Nanobody substitutions at a loop of an actinomycete RNA 2',3'-cyclic phosphodiesterase

A tryptophan set between two glycines is the most distinctive residue of the site considered here. It lies in a loop of the RNA 2',3'-cyclic phosphodiesterase from Actinomycetes, close to several glutamates and the end of the chain. The binder is a nanobody, and all structures and binding effects described are computed, none measured.

Target sequence: MRLFAAIRPPAAALEHLDRALAPLRAGPGERLRWVPPDQLHLTVAFYGEIPDGAASDLQSIVASAVAGWGELQLALRGAGTFTSRNLWVGVAGQVRELRELMAAGARAPRTDAHEERPPRPHLTVARVGRRARELDVRPLARALAVYSGPEWTVHEVQLVRSRLGEGPGGGVAHEVIGAVEL

Starting nanobody: QVQLVESGGGLVQAGDSLRVSCAGSGFTDSIKYMGWFRQAPGKEREFVASIRSSGIAFYADSVRGRFTISRDNAESMMYLQMNSLKPEDTAVYYCAAAKSFSGYVKGVEGWDYWGQGTQVTVSS

A model of the two together, with the target as the first chain:
Amino acid sequence: MRLFAAIRPPAAALEHLDRALAPLRAGPGERLRWVPPDQLHLTVAFYGEIPDGAASDLQSIVASAVAGWGELQLALRGAGTFTSRNLWVGVAGQVRELRELMAAGARAPRTDAHEERPPRPHLTVARVGRRARELDVRPLARALAVYSGPEWTVHEVQLVRSRLGEGPGGGVAHEVIGAVEL
Amino acid sequence: QVQLVESGGGLVQAGDSLRVSCAGSGFTDSIKYMGWFRQAPGKEREFVASIRSSGIAFYADSVRGRFTISRDNAESMMYLQMNSLKPEDTAVYYCAAAKSFSGYVKGVEGWDYWGQGTQVTVSS
Repeated sequence: MRLFAAIRPPAAALEHLDRALAPLRAGPGERLRWVPPDQLHLTVAFYGEIPDGAASDLQSIVASAVAGWGELQLALRGAGTFTSRNLWVGVAGQVRELRELMAAGARAPRTDAHEERPPRPHLTVARVGRRARELDVRPLARALAVYSGPEWTVHEVQLVRSRLGEGPGGGVAHEVIGAVEL
Repeated sequence: QVQLVESGGGLVQAGDSLRVSCAGSGFTDSIKYMGWFRQAPGKEREFVASIRSSGIAFYADSVRGRFTISRDNAESMMYLQMNSLKPEDTAVYYCAAAKSFSGYVKGVEGWDYWGQGTQVTVSS
């Protein structure tokens, strides 16, 4: 199964963000593939394909790796793009601590995590699909650059299974299979 | 008012075991985080171990495999079982607690409550 560890912002933070995104979904934004509300998250670590029998062991390993961390205070803030193919919202607050937590989560099942730094913390909100390859999301990122959401507390890290092609319209399906308390 | 009182310190020889305890009182809410720090003469207070109310424990590298932290939530007690003691474990051991914790537990800044300490001396 394909597994990753994630932080899900609370409903109030996601609703505040949704109000800021609503104007962007018109015009050029109609052609983007917007992330479904129940799939919005901050990725902590991606584990890739894991044998089905190893999932509970992975959850225990992740729990031990993040056990040195308490709760984090974060806010969604700003926007950007990677390779002009995705639109993401950034993170403010305890970002340094979050990056260290992400590194700990990534190293948990492996010994070579020192070589790679985790990517900038971000929440992907939309992607450019195959039918809109020419679309440039940079203007939308600029429009969202001043976004500033409410502060919120991270209480847990979720372990999530992703299933390609099993979601609505043949997209991705997400299933929370476990959680690790902070 | 919240109080933490350590007990069980003493003088032992290298290789011996010792168990220190922390009794908490005056809590009106659940305490999610408890931990042990220690301070040797002339040094800064350093993290030893922490434990969540869920029982999840975290250890400093210097004590992992030798020390075991535990807690009894119903009695507001925390324990540190210290095995294979070394002269370098000689320190005043402090109990700490927090209702919530932001950031990394090894730092002293996030802990709300502290005990007065109990002396552990390990002779060679």

Numbering is sequential along each chain, with no antibody scheme applied. Initially, the nanobody's CDR3 runs along the target loop from Gly68 to Glu71, which includes Trp69, and hydrogen bonds to its backbone. Arg52 and Phe58 of CDR2 meet the target around Ala67, while Lys32 and Tyr33 of CDR1 reach its last residue, Leu182. Each mutant is made from, and compared with, the best design so far.

The first mutant changes Phe101 to Tyr in CDR3 and is a poorer predicted binder. The phenylalanine rests against target Gly70, and its backbone hydrogen bonds to that of Glu71. With tyrosine, the complex cannot be modelled reliably. Only a hydroxyl has been added, so extra length or polarity may be unwelcome here.

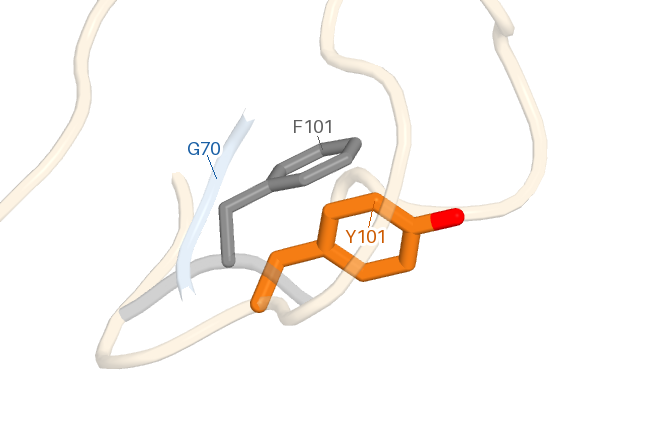
Phe101 to Tyr beside target Gly70, with the old side chain in gray, the new one in orange and the target in blue. Dashes in these pictures mark polar contacts in a single prediction; the discussion ignores those that don't recur across predictions.

Asp29 to Phe in CDR1, together with Asp112 to Glu in CDR3, is favored by the calculation, and both are carried forward. Neither position makes a lasting contact with the target before or after. The contacts therefore offer no explanation, and neither substitution can be credited alone.

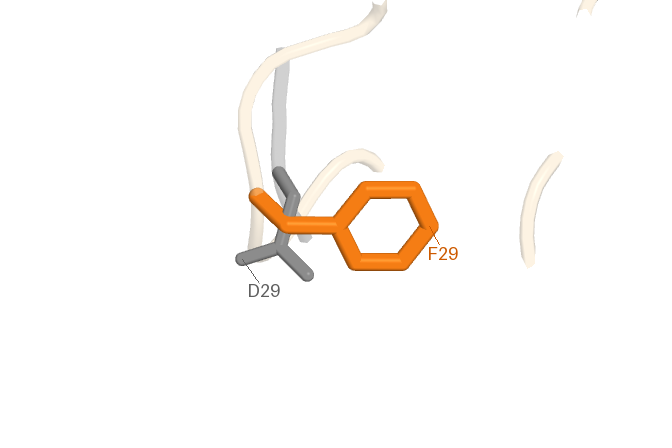
Asp29 to Phe, with no target residue near enough to be drawn.

For Arg52 to Tyr in CDR2 with Phe101 to Ile in CDR3, the predicted effect is negative. No dependable binding geometry emerges. The arginine had hydrogen bonded to the target backbone at Ala67 and Trp69, a pair of bonds that tyrosine's single hydroxyl would struggle to reproduce. Isoleucine also puts a branch next to the backbone that bonds to target Glu71, so either could be responsible.

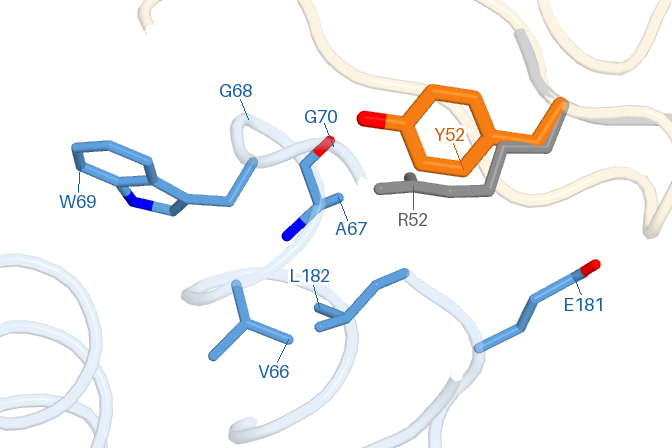
Arg52 to Tyr, overlaid on the earlier design's pose, near target Ala67, Trp69 and Leu182.

Tyr33 to Lys, in CDR1, is predicted to be damaging. The tyrosine hydrogen bonds to the backbone of target Leu182, whereas the lysine mutant has no trustworthy placement. Although the site is acidic, a flexible, charged chain seems a poor substitute for this ring.

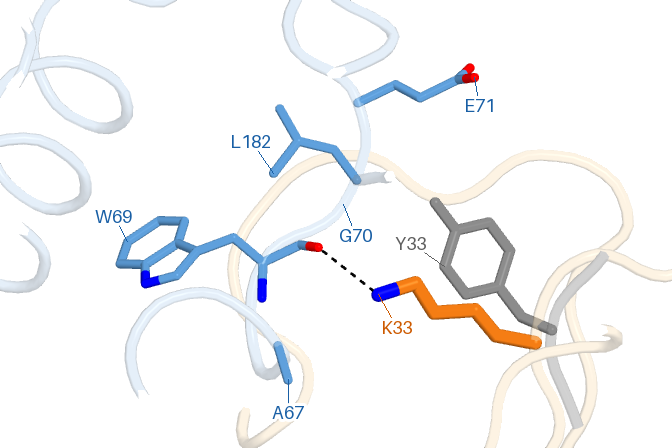
Tyr33 to Lys near target Trp69, Gly70 and Leu182.

Combining Ser100 to Arg with Ser102 to Asn in CDR3 gives a better predicted binder, and both are retained. In the preceding model, Ser102 hydrogen bonds only to target Gln94. Asparagine keeps that bond and adds one to the backbone of Glu71, as suits an amide that can both donate and accept. Arg100 grazes the same glutamate, where the serine made no regular contact, and may supply some electrostatic attraction. The two contributions cannot be separated.

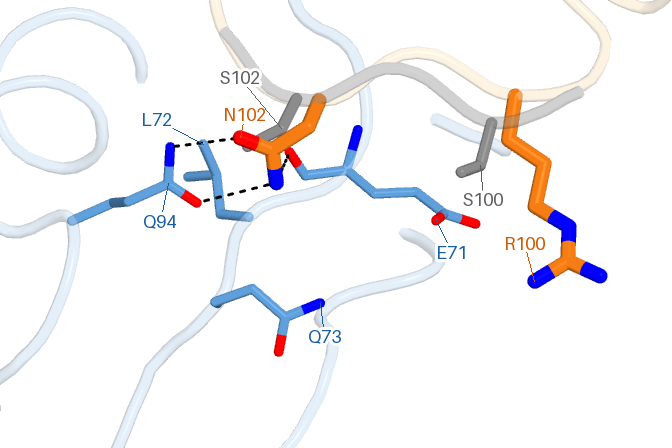
Ser102 to Asn and Ser100 to Arg beside target Glu71, Gln73 and Gln94.

Phe101 to Leu is predicted to be advantageous and joins the best design so far. The backbone bond to target Glu71 is unchanged, and the difference appears further along CDR3. There Tyr104 leaves target Gly68 to lie against the helical residues Glu97 and Glu100, hydrogen bonding to the latter. A smaller nonpolar side chain at 101 may let the loop settle differently, which would also fit the result with the larger tyrosine.

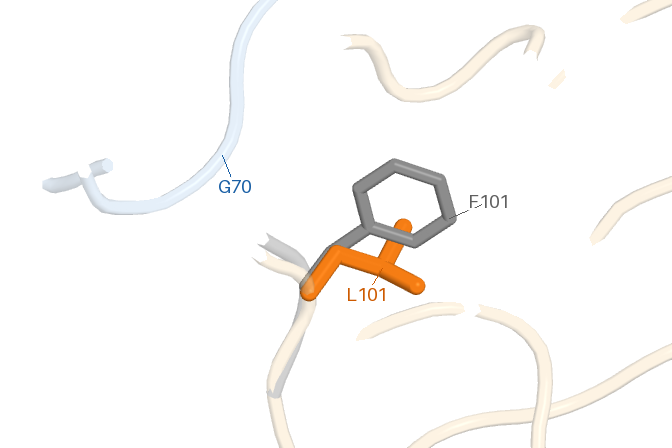
Phe101 to Leu beside target Gly70.

The calculation disfavors Tyr33 to Val. By this stage the tyrosine only brushes target Trp69, Gly70 and Leu182, and valine loses even those contacts. The binder's Lys32 also gives up its bond to the Leu182 backbone, while Tyr104 returns to Gly68, losing its contact with Glu97 and its bond to Glu100. Taken with the lysine mutant, this suggests that the ring helps position other binder residues.

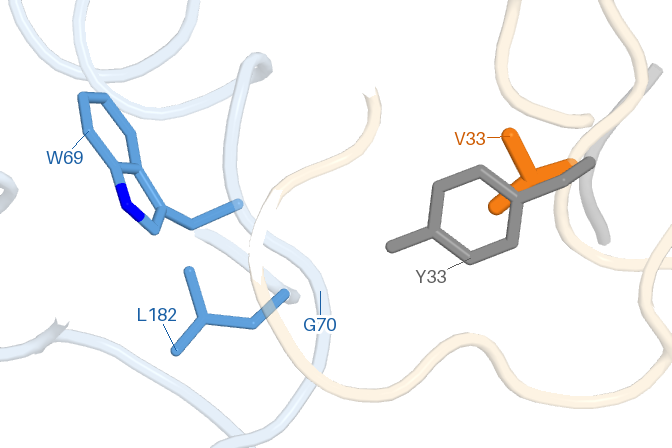
Tyr33 to Val near target Trp69, Gly70 and Leu182.

Arg52 to Lys yields a much poorer predicted binder. Lysine touches target Ala67 and Leu182 and keeps the backbone bond to Trp69, but exchanges the bond to Ala67 for one to Glu181. Elsewhere in the binder, Lys32 loses its salt bridge and Asn102 both its hydrogen bonds. Positive charge alone appears insufficient, perhaps because arginine's broad guanidinium group spans two backbone carbonyls and so fixes the alignment of the chains.

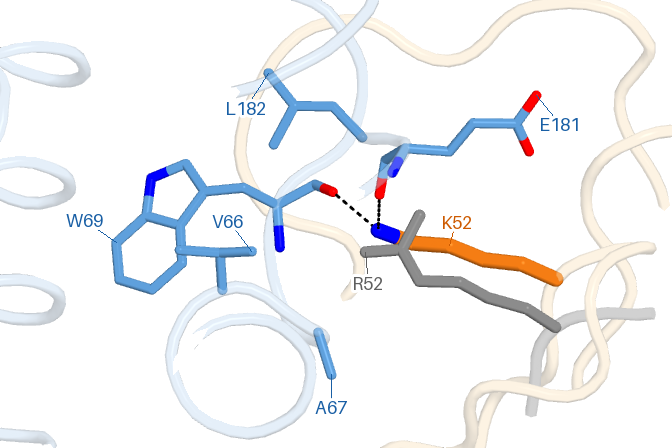
Arg52 to Lys among target Ala67, Trp69, Glu181 and Leu182.

With Ile56 to Arg, in CDR2, the predicted effect is strongly negative. Isoleucine makes a simple nonpolar contact with Ala63 on a target helix. Arginine lies against Ala67 and hydrogen bonds to the backbone at Ala63 and Glu181, and the binder's Lys32 gains a salt bridge to Glu71. However, Asn102 loses both its bonds and Tyr104 parts from Glu97. The long side chain may make its new contacts at the expense of the fit of CDR3.

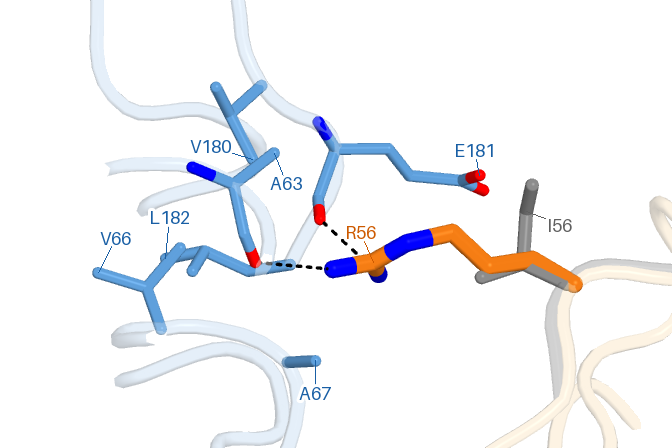
Ile56 to Arg, with the old binder overlaid on the new pose, near target Ala63, Ala67 and Glu181.

Lys32 to Ile with Tyr33 to Trp, both in CDR1, is heavily disfavored by the calculation. The position of the nanobody becomes uncertain. Isoleucine can supply neither the lysine's salt bridge to target Glu181 nor a side-chain bond to the Leu182 backbone, and tryptophan may crowd the space beside Trp69 and Gly70. How the loss divides between them is unknown.

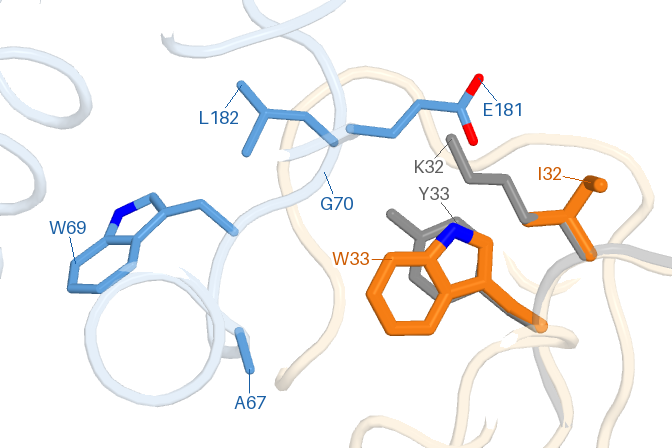
Tyr33 to Trp and Lys32 to Ile, overlaid on the earlier design's pose, near target Trp69, Glu181 and Leu182.

Val108 to Ser, in CDR3, has a positive predicted effect and is carried forward. Neither residue consistently touches the target. An influence on loop conformation is conceivable, but the contacts do not account for the gain.

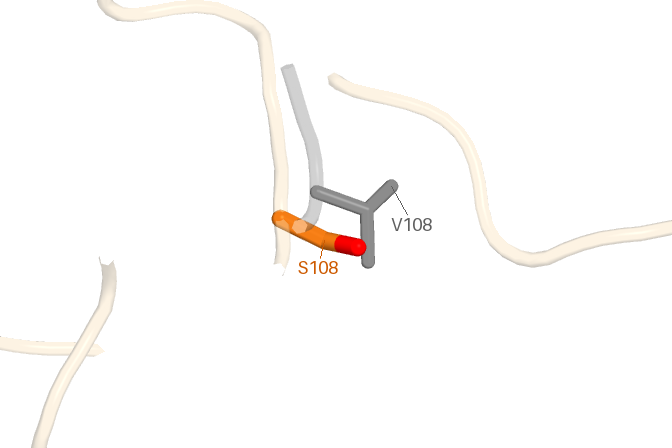
Val108 to Ser, with no target residue within drawing range.

Ile56 to Met with Asn102 to Ser is predicted to be very damaging. Methionine keeps the contact with target Ala63 and extends to Ala67, while serine here bonds to both Gln94 and the Glu71 backbone, as asparagine did. These contacts do not explain so large a loss, and it cannot be assigned to either substitution.

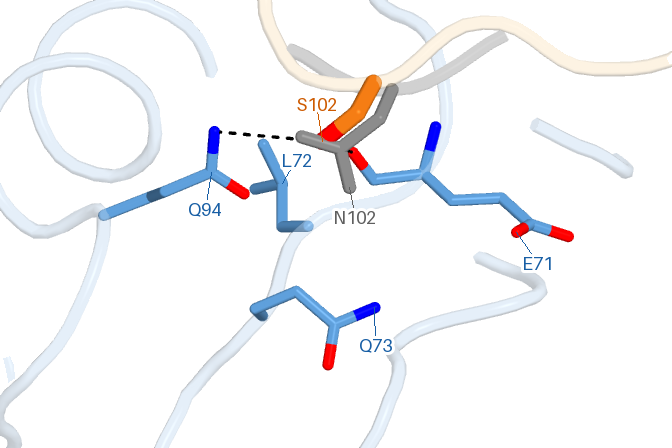
Asn102 to Ser beside target Glu71 and Gln94.

The mutant carrying Gly103 to Leu and Val105 to Phe in CDR3 is a far poorer predicted binder. It cannot be placed on the target with any assurance. Gly103 had formed backbone-to-backbone bonds with target Gly70 and Glu71, and Val105 with Gly68, while also touching Trp69. Such pairing brings the chains very close, so added bulk at either position could plausibly force them apart.

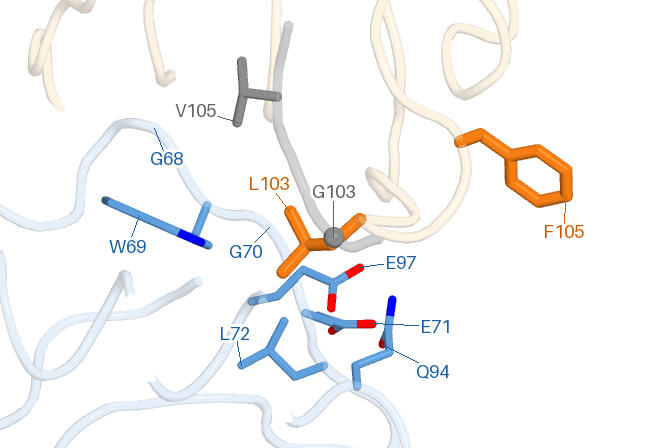
Gly103 to Leu and Val105 to Phe, overlaid on the earlier design's pose, along target Gly68 to Glu71.

Asn102 to Tyr with Tyr104 to Asp is disfavored by the calculation. Tyr102 rests against target Glu71 and Gln73 but makes neither of the asparagine's hydrogen bonds. Asp104 gives up the ring's contacts with target Trp69, Glu97 and Glu100, and replaces a hydrogen bond to Glu100 with a nearby like charge. Lost bonds and repulsion could both contribute.

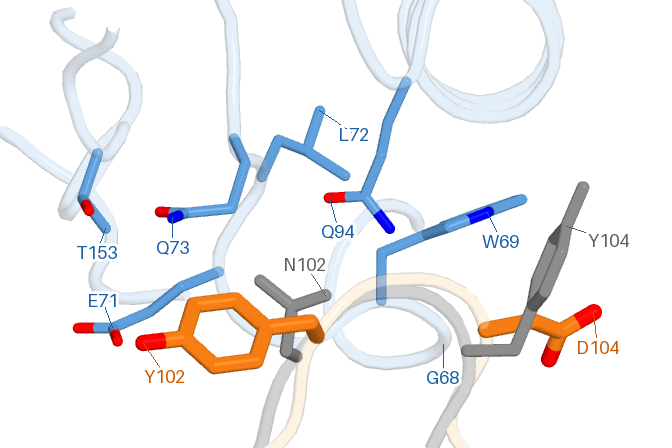
Tyr104 to Asp and Asn102 to Tyr near target Trp69, Glu71, Gln73 and Gln94.

Ile56 to Val is predicted to be tolerated, with essentially no change. Valine preserves the contact with target Ala63, suggesting that a compact, branched side chain is enough. The best design so far keeps isoleucine.

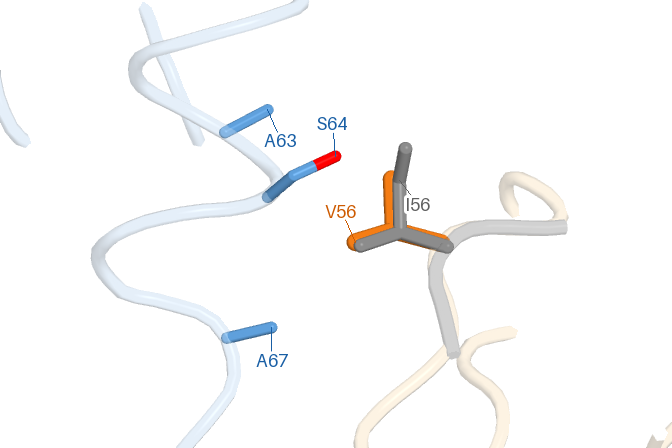
Ile56 to Val beside target Ala63, Ser64 and Ala67.

The predicted effect of Phe58 to Arg, in CDR2, is sharply negative. The phenylalanine covers target Ala67 and Gly68, whereas the arginine mutant finds no convincing arrangement. These small residues probably present a flat surface that suits a ring, with no acidic side chain to compensate a buried charge.

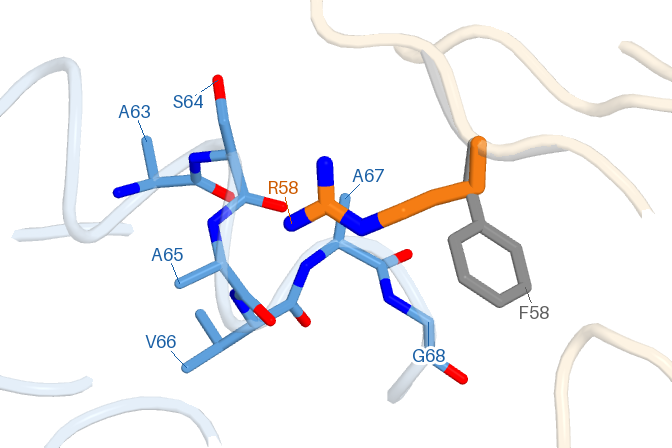
Phe58 to Arg, overlaid on the earlier design's pose, near target Ala67 and Gly68.

Asn102 to Gly is strongly disfavored by the calculation. Glycine makes only glancing contact with target Glu71 and Gln94, and both hydrogen bonds disappear. The binder's Tyr104 also shifts back toward Gly68, losing its contact with Glu97 and its bond to Glu100, and Ile56 leaves Ala63. A side chain here seems to steady the wider interface, and glycine's flexibility may add to the cost.

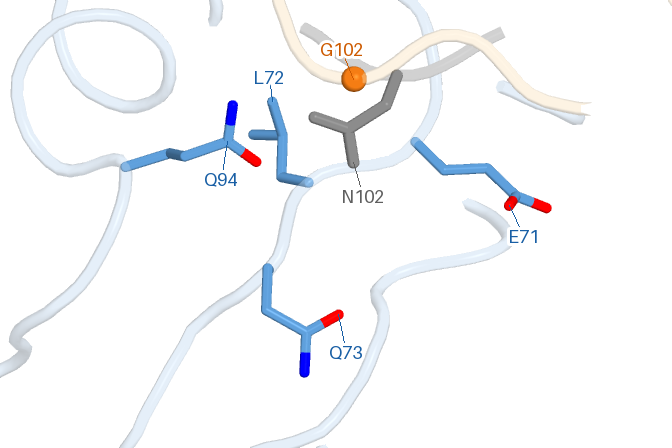
Asn102 to Gly beside target Glu71 and Gln94.

The best design overall combines Asp29 to Phe, Ser100 to Arg, Phe101 to Leu, Ser102 to Asn, Val108 to Ser and Asp112 to Glu. It is a far better predicted binder than the starting nanobody, and its interface is modelled with confidence.

Final nanobody: QVQLVESGGGLVQAGDSLRVSCAGSGFTFSIKYMGWFRQAPGKEREFVASIRSSGIAFYADSVRGRFTISRDNAESMMYLQMNSLKPEDTAVYYCAAAKRLNGYVKGSEGWEYWGQGTQVTVSS

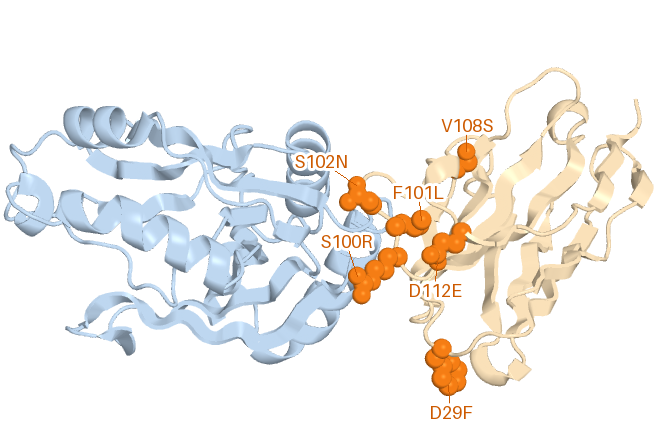
The final complex, with the target in pale blue, the binder in pale orange and side chains that differ from the start as orange spheres.

The predictions favor a binder whose CDR3 pairs backbone to backbone with target Gly68, Gly70 and Glu71. In that loop they favor leucine over an aromatic residue at 101, asparagine at 102 to bridge target Glu71 and Gln94, and the small Gly103 and Val105. Tyr104 lies against target Trp69 and reaches Glu97 and Glu100. In CDR2, the preferred residues are arginine at 52 for the target backbone, isoleucine or valine at 56 for Ala63, and phenylalanine at 58 over Ala67 and Gly68. In CDR1, Lys32 engages target Glu181 and Leu182, with Tyr33 as apparent support.

The calculations argue against lysine at binder positions 33 and 52, arginine at 56 and 58, valine at 33 and glycine at 102. Less certainly, since these were tested only in pairs, they discourage bulk at 103 and 105, an acid at 104 and removal of the charge at 32. Despite the target's glutamates, added positive charge brings no general predicted benefit, and new contacts appear to be a poor exchange for the hydrogen bonds of CDR3.